# Residue replacements in a nanobody designed against YALI0D02453p

The target is YALI0D02453p, a protein of the yeast Yarrowia lipolytica, and the sequence used here may represent a single domain. The modelled binding site consists mostly of loops. It takes in the N-terminal region, a short stretch of strand with the proline-containing loop after it, and the C-terminal tail.

Target sequence: MGMIYIKQAQQEHTSTSQLPLIAGNNSYLGDLLNSDAPPDKQLSAGFFRQLKGEPLKYKYDYDEMKICVEGGMRVSDGTQTVDAKPGDIFYFHDGDEITFDTDDYALNFFVGLRPKGQV

Starting nanobody (VHH) sequence: QVQLQESGGGLVQAGGSLRLSCAVSGSSFSIYPAGWYRQAPGKQREFVASINRGGYTNYRDSVKGRFTISRDNAKNTVYLQMNSLKPEDTAVYYCNALLLDREHPGEADNYWGQGTQVTVSS

Structure prediction before any mutation:
Amino acid sequence: MGMIYIKQAQQEHTSTSQLPLIAGNNSYLGDLLNSDAPPDKQLSAGFFRQLKGEPLKYKYDYDEMKICVEGGMRVSDGTQTVDAKPGDIFYFHDGDEITFDTDDYALNFFVGLRPKGQV
Amino acid sequence: QVQLQESGGGLVQAGGSLRLSCAVSGSSFSIYPAGWYRQAPGKQREFVASINRGGYTNYRDSVKGRFTISRDNAKNTVYLQMNSLKPEDTAVYYCNALLLDREHPGEADNYWGQGTQVTVSS
Repeated sequence: MGMIYIKQAQQEHTSTSQLPLIAGNNSYLGDLLNSDAPPDKQLSAGFFRQLKGEPLKYKYDYDEMKICVEGGMRVSDGTQTVDAKPGDIFYFHDGDEITFDTDDYALNFFVGLRPKGQV
Repeated sequence: QVQLQESGGGLVQAGGSLRLSCAVSGSSFSIYPAGWYRQAPGKQREFVASINRGGYTNYRDSVKGRFTISRDNAKNTVYLQMNSLKPEDTAVYYCNALLLDREHPGEADNYWGQGTQVTVSS
């Protein structure tokens, strides 16, 4: 199978009308790409948009890497808090409990080791 | 231009069955991974089932054993067979898929259908 690419994904697939609301009234996340592998080896990639409001508290039961691409957010694992800016990359381990918060908005691209839709 | 179109929704009594279809308009596109989501009034859109190109499926716990996602690549269609329906399954059901454009090898894009209403009466 050759390379798969989506043109202008950050511009075209990241609005709140396109990304599913996964928590509160302000946490939006949707998968765009999913690998062909069995469930325990599937990669799912997409965008996470967090708006101002209730912080998202999320417990990972899979590994995920994430890059902030717009805005900014506070990210805490319970022992440290980081103010993420565009270009910052995170690695969240299976078992991590993470709080995501923002004063305005943040947009992130992620790749997680999980099946499509399991968030 | 290219669109995903859901069909097969309707009104059904509890315990009944429905089969949803999600078809692609346009013969030059093929379905890569696909999923079904649902949204009841005043609630969040929630994941129901997914199928990747390799044929591996995944389900929300509350539908396991009752719903079956499948695909027919020759018809460019994804299905959701819903058995033993309950009133809490009432929602608009949306399909979501990555479509590959055979006229531009490697090029893909993400699409949502417009939804089909499923109403389960008690």

All structures and outcomes described here are computed predictions, and real binding may differ. Residues are numbered sequentially along each chain, without an antibody numbering scheme. Each design makes replacements in the running best binder and is compared with it.

## 1. Gly106 to Gln

Gly106, in the binder's CDR3, forms a backbone-to-backbone hydrogen bond with target Tyr5. When Gln takes its place, predicted affinity falls sharply. The binder can no longer be placed reliably on the target. Glycine may permit a backbone shape or close approach that a side chain hinders.

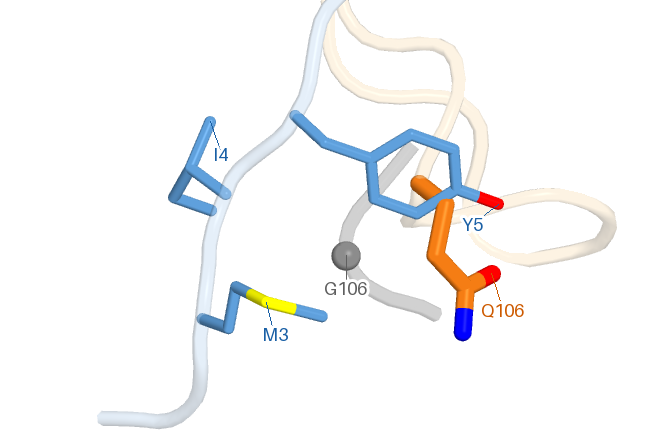
Gly106 to Gln, overlaid on the earlier pose, with the old residue in gray, the new in orange, and target Met3, Ile4 and Tyr5 in blue. Only one of the repeated predictions is pictured each time, with dashes for its possible hydrogen bonds; the text counts only contacts that most of the models share.

## 2. Gly35 to Ser and Leu98 to Ile

Gly35 in CDR1 grazes target Lys116, while Leu98 in CDR3 rests against target Ile6 and Leu33. The computed verdict is essentially unchanged binding, and neither replacement is kept. Ser35 hydrogen-bonds to target Lys116, and Ile98 meets target Leu32 and Leu33. Losses elsewhere may offset this: binder Pro33 leaves target Asn34, and binder Ser50 loses its bond to the Lys116 backbone.

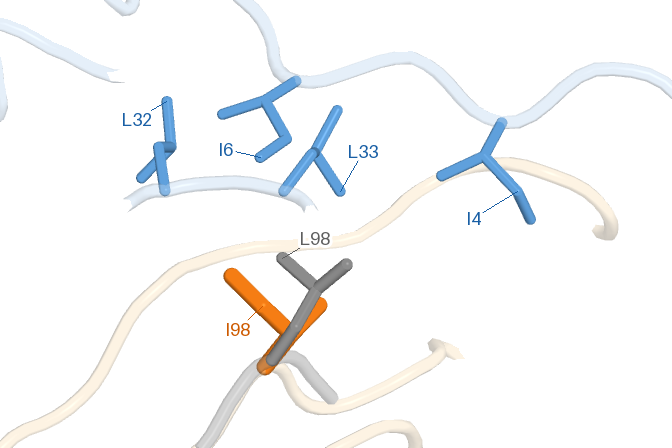
Leu98 to Ile among target Ile4, Ile6, Leu32 and Leu33.

## 3. Ala34 to Thr and Glu107 to Met

Ala34 in CDR1 just reaches target Lys116. Glu107 in CDR3 hydrogen-bonds to target Tyr5 and forms a salt bridge with target Lys7. The variant's predicted affinity stays about level with the running best, so it is set aside. Thr34 remains marginal, and Met107 lies against Tyr5 and Lys7 without the polar bonds. Those bonds may be dispensable, although new contacts from binder Pro33 and Phe47 to target Lys116 could compensate.

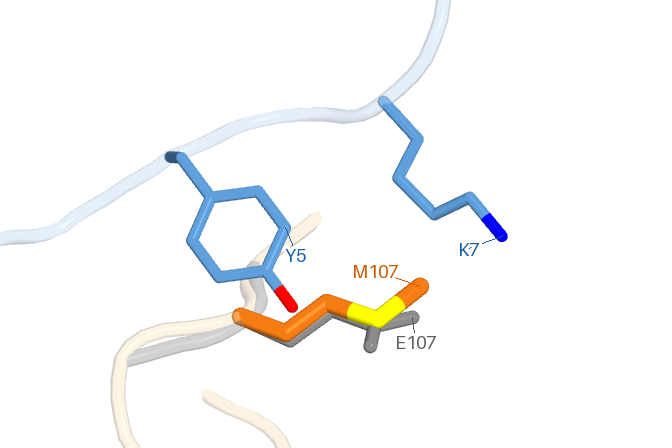
Glu107 to Met beside target Tyr5 and Lys7.

## 4. Arg53 to Lys and Gly106 to Ser

Arg53 in CDR2 forms a salt bridge with target Asp36, and binder Gly106 pairs with the backbone of target Tyr5. Here the call is that predicted binding is down. No dependable pose emerges. Lysine preserves the charge and serine is small, yet even this conservative pair is disfavored; either replacement could be responsible.

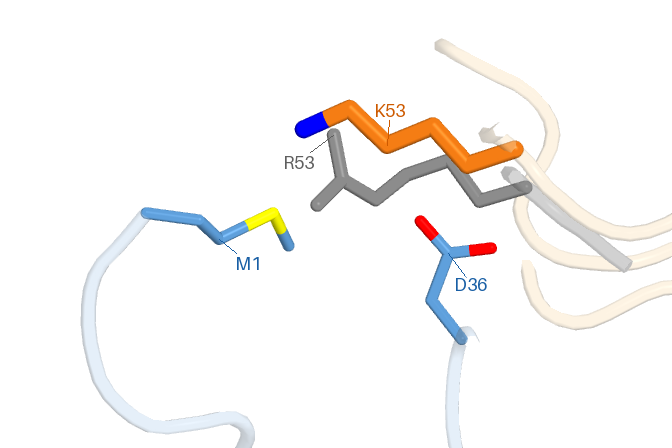
Arg53 to Lys near target Met1 and Asp36.

## 5. Asn110 to Gln

Asn110 in CDR3 leans on target Leu32. With Gln in the binder, predicted affinity holds, and the starting design remains the running best. The longer amide keeps that contact and hydrogen-bonds to the backbone of target Asp31. Binder Leu98 loses touch with target Leu33, which may cancel the gain.

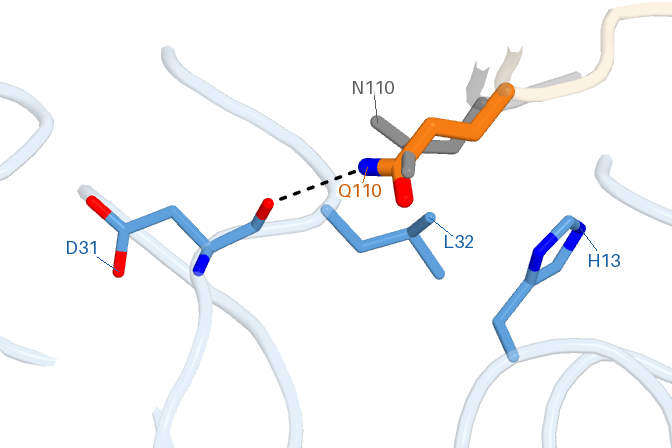
Asn110 to Gln with target His13, Asp31 and Leu32.

## 6. Asn52 to Arg and Tyr56 to Glu

In CDR2, Asn52 hydrogen-bonds to the backbone of target Ser35 and Ala37, while Tyr56 covers target Ala37, Pro38 and Pro39. The computed verdict is greatly reduced binding. The pose becomes uncertain. A compact amide suits exposed backbone and an aromatic ring suits prolines, so the charged substitutes plausibly fit this loop poorly, though their effects cannot be separated.

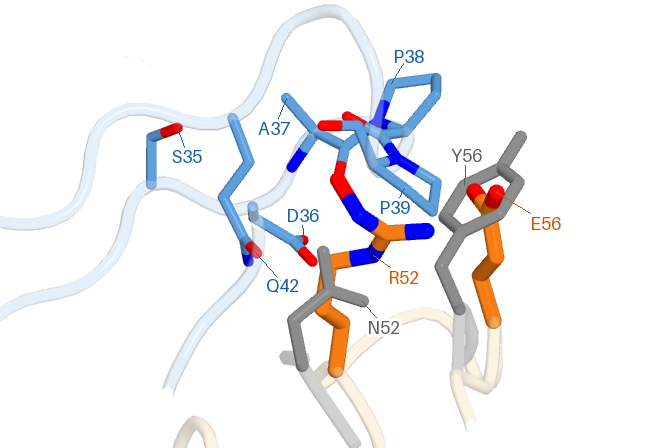
Asn52 to Arg and Tyr56 to Glu along the target loop from Ser35 to Pro39.

## 7. Asn52 to Lys and Gly106 to Ile

Both binder residues bond to target backbone, Asn52 at Ser35 and Ala37, and Gly106 at Tyr5. This variant's affinity is expected to sink far below the running best. Its placement is too doubtful for contacts to be read. Added bulk at either position may obstruct the close approach that these bonds require.

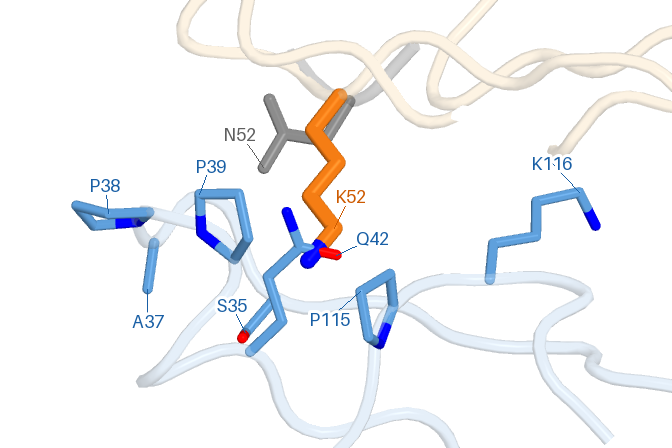
Asn52 to Lys, overlaid on the earlier pose, near target Ser35, Ala37, Pro115 and Lys116.

## 8. Leu98 to Ile

Binder Leu98, which touches target Ile6 and Leu33, is now replaced alone. Predicted binding is flat, and Leu stays. Ile98 again trades Ile6 for target Leu32, suggesting that this hydrophobic patch accepts either isomer. The binder's Pro33 and Ser50 contacts survive, so their loss in design 2 probably traces to Ser35.

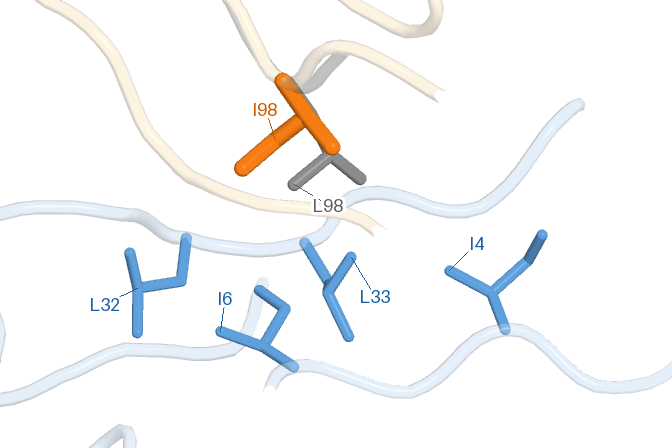
Leu98 to Ile facing target Ile4, Ile6, Leu32 and Leu33.

## 9. Arg53 to Val and Asp109 to Asn

Binder Arg53 pairs with target Asp36, and Asp109 in CDR3 hydrogen-bonds to target His13. When both replacements enter the binder, predicted affinity falls. No trustworthy arrangement results. Valine cannot form a salt bridge, which is a plausible cause, but the neutralized position 109 may also contribute.

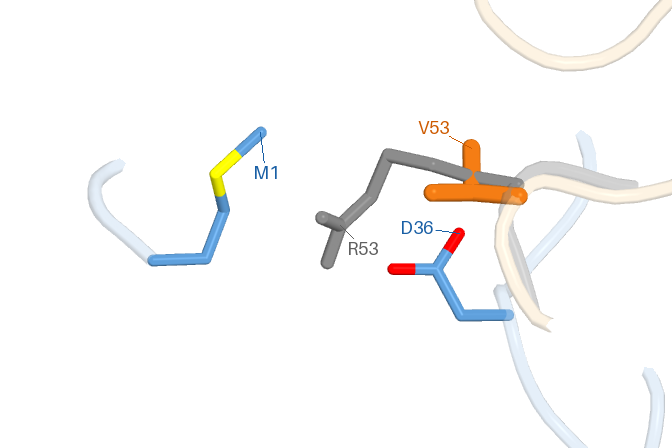
Arg53 to Val, overlaid on the earlier pose, with target Met1 and Asp36.

## 10. Arg53 to Val and Tyr56 to His

Binder Arg53 and Tyr56 together span the target loop from Asp36 to Pro39. The modelled verdict is much weaker binding. Again the pose is unresolved. The loss exceeds that of design 9, which shares Val53, hinting that the smaller, more polar histidine covers the prolines less well than tyrosine.

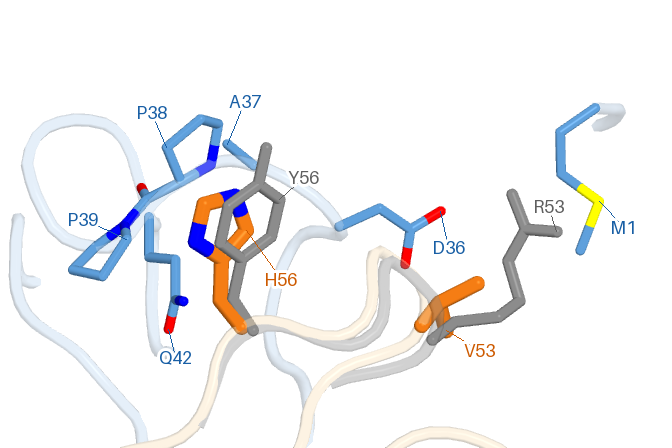
Arg53 to Val and Tyr56 to His, overlaid on the earlier pose, beside target Asp36 through Pro39.

## 11. Gly35 to Leu and Leu100 to Asn

Binder Gly35 skims target Lys116, and Leu100 in CDR3 sits against target Ile4. The variant's predicted affinity drops far below the running best. With no reliable complex to inspect, two explanations remain open: Leu35 may crowd the lysine, or polar Asn100 may forfeit a hydrophobic contact.

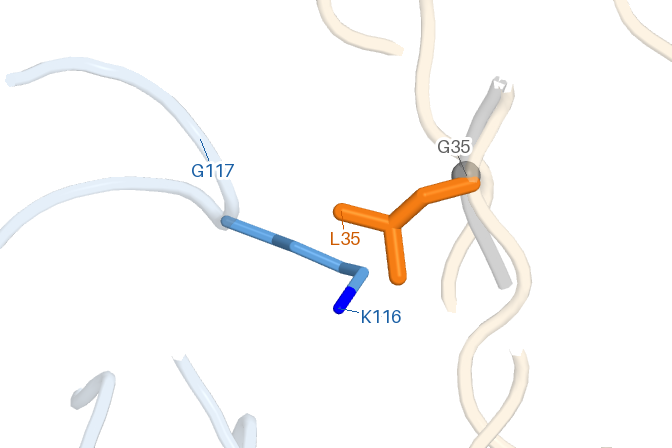
Gly35 to Leu, overlaid on the earlier pose, near target Lys116 and Gly117.

## 12. Asn58 to Ser

Asn58 in CDR2 touches Pro115 and Gln118 of the target's tail. Here predicted binding is up, and this design becomes the running best. Ser58 retains the Pro115 contact and hydrogen-bonds to Gln118, as does the backbone of binder Tyr59, although binder Leu98 loses target Leu33. The shorter side chain probably lets the tail settle closer.

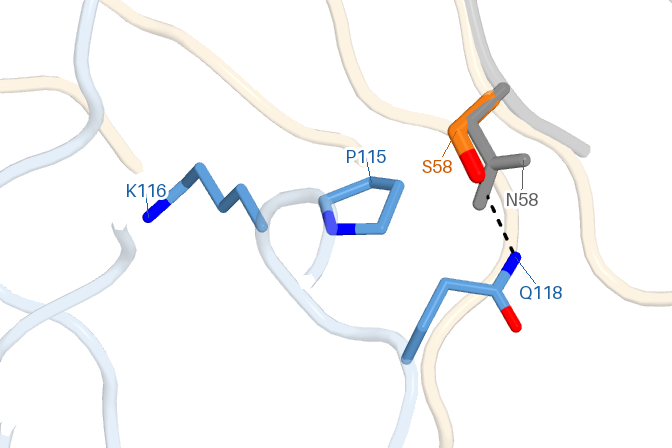
Asn58 to Ser with target Pro115, Lys116 and Gln118.

## 13. Pro33 to Asp

Pro33 in CDR1 rests on target Asn34. When Asp is put into the binder, predicted affinity falls steeply, and the design is dropped. No credible pose is available to explain why. In this sequence context, the loop may tolerate neither the extra flexibility nor the new charge.

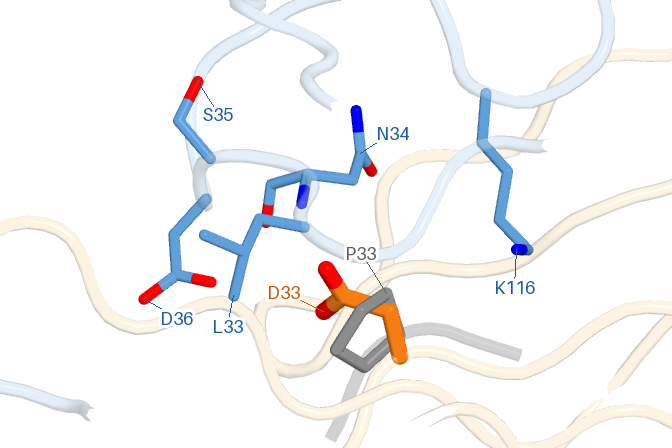
Pro33 to Asp, overlaid on the earlier pose, near target Asn34, Asp36 and Lys116.

## 14. Tyr32 to Asn and Pro33 to Asp

Tyr32 in CDR1, initially bonded to target Asp36, lies against target Ile4 in the running best, while binder Pro33 touches target Asn34. The computed verdict is improved binding, and both replacements join Ser58 in the running best.

Asp33 keeps the Asn34 contact and forms a salt bridge with target Lys116, whereas Asn32 only brushes the target. Binder Leu98 regains target Leu33, and binder Asn110 bonds to the backbone of target Leu32. Since Asp33 alone is strongly disfavored, its effect depends on its neighbor. Removing the bulky tyrosine may let the loop turn the carboxylate toward the lysine, though Asn32 is not tested alone.

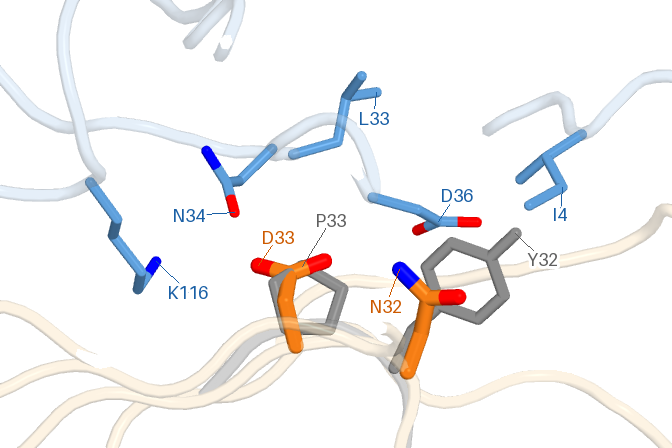
Tyr32 to Asn and Pro33 to Asp with target Ile4, Asn34, Asp36 and Lys116.

## 15. Tyr56 to Thr and Gly106 to Pro

Binder Tyr56 covers target Ala37 through Pro39, and binder Gly106 bonds to target Tyr5. The variant's affinity is predicted to sink far below the running best. Thr56 loses Ala37, binder Asn52 loses its contacts with target Asp36, and binder Ser58 leaves target Pro115. Pro106 preserves the backbone bond and touches target Met3 and Tyr5. The lost contacts cluster in CDR2, pointing toward Thr56, but strain from proline cannot be excluded.

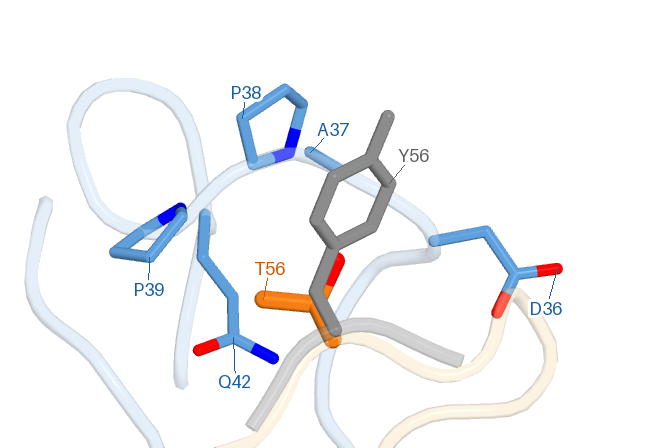
Tyr56 to Thr beside target Asp36 through Pro39 and Gln42.

## 16. Asp101 to Ser and Asn110 to Pro

In CDR3, Asp101 has no consistent target partner, while Asn110 touches target Leu32 and hydrogen-bonds to its backbone. The call is that predicted binding is up, and both replacements are carried forward. Pro110 gives up the hydrogen bond but nestles against target His13 and Leu32, and binder Asp109 also settles against His13. The nonpolar ring may suit this surface and stiffen the loop. Ser101 makes no lasting contact, yet could help indirectly.

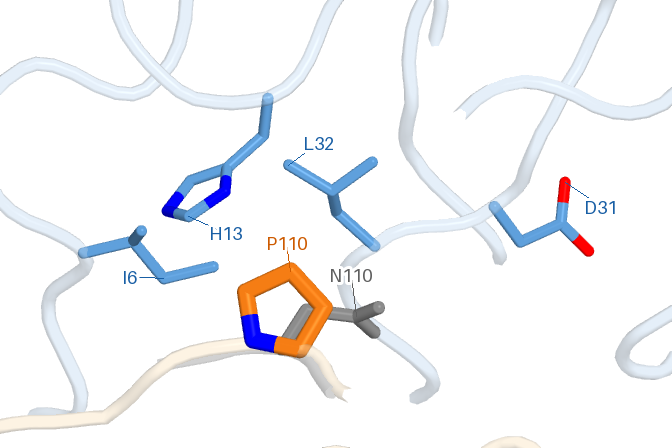
Asn110 to Pro among target Ile6, His13, Asp31 and Leu32.

## 17. Tyr56 to Met and Asn96 to Arg

Binder Tyr56 lies across target Ala37 through Pro39, and Asn96 in CDR3 hydrogen-bonds to target Lys116. With these replacements in the binder, predicted affinity falls heavily, and neither is kept. Met56 reaches only Pro38, and Arg96 abandons Lys116 for the backbone of target Asp31. Binder Asp33, Ser50 and Asn52 also lose contacts, suggesting that one or both replacements disturb the wider interface.

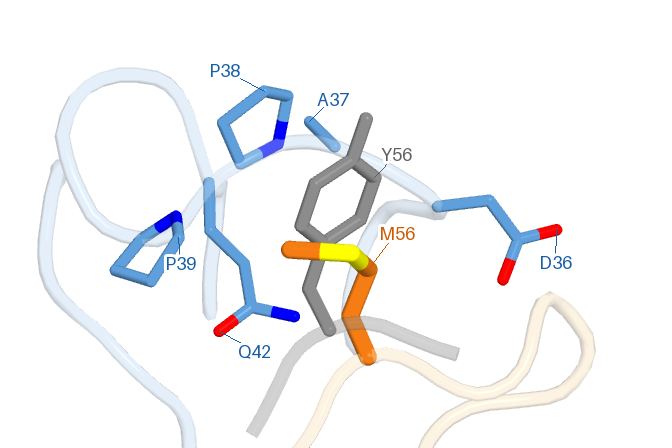
Tyr56 to Met near target Asp36 through Pro39 and Gln42.

## The final design and the target's preferences

Design 16 is the best overall and is predicted to bind far better than the start. It carries Tyr32 to Asn, Pro33 to Asp, Asn58 to Ser, Asp101 to Ser and Asn110 to Pro, and its interface is modelled with confidence.

Final sequence: QVQLQESGGGLVQAGGSLRLSCAVSGSSFSINDAGWYRQAPGKQREFVASINRGGYTSYRDSVKGRFTISRDNAKNTVYLQMNSLKPEDTAVYYCNALLLSREHPGEADPYWGQGTQVTVSS

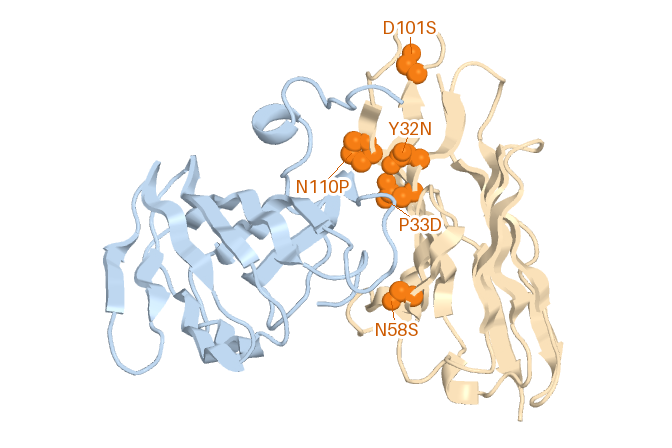
The final complex, with the target in pale blue, the binder in pale orange, and side chains that differ from the start as orange spheres.

At the target's tail, the predictions favor short polar side chains: binder Asp33, Ser50 and Asn96 around target Lys116, and binder Ser58 beside target Gln118. Along the target loop from Ser35 to Pro39, they favor a compact amide at binder position 52, arginine at 53 and tyrosine at 56.

In CDR3, the favored arrangement pairs the backbone of Gly106 and Ala108 with target Tyr5. Hydrophobic residues at binder positions 98 and 100 meet target Ile4, Ile6 and Leu33, while binder Asp109 and Pro110 engage target His13. Ile at 98 and Met at 107 appear tolerated. The binder's framework completes the interface, with Gln44 at target Leu21, Phe47 at target Gly117 and Trp112 at target Pro20.

The predictions argue most directly against Gln at binder position 106 and against Asp33 while Tyr32 remains. They also discourage bulky residues at 35, long cationic ones at 52 or 96, a polar one at 100, and the loss of Arg53, Tyr56 or Gly106, although these cautions rest mainly on paired replacements.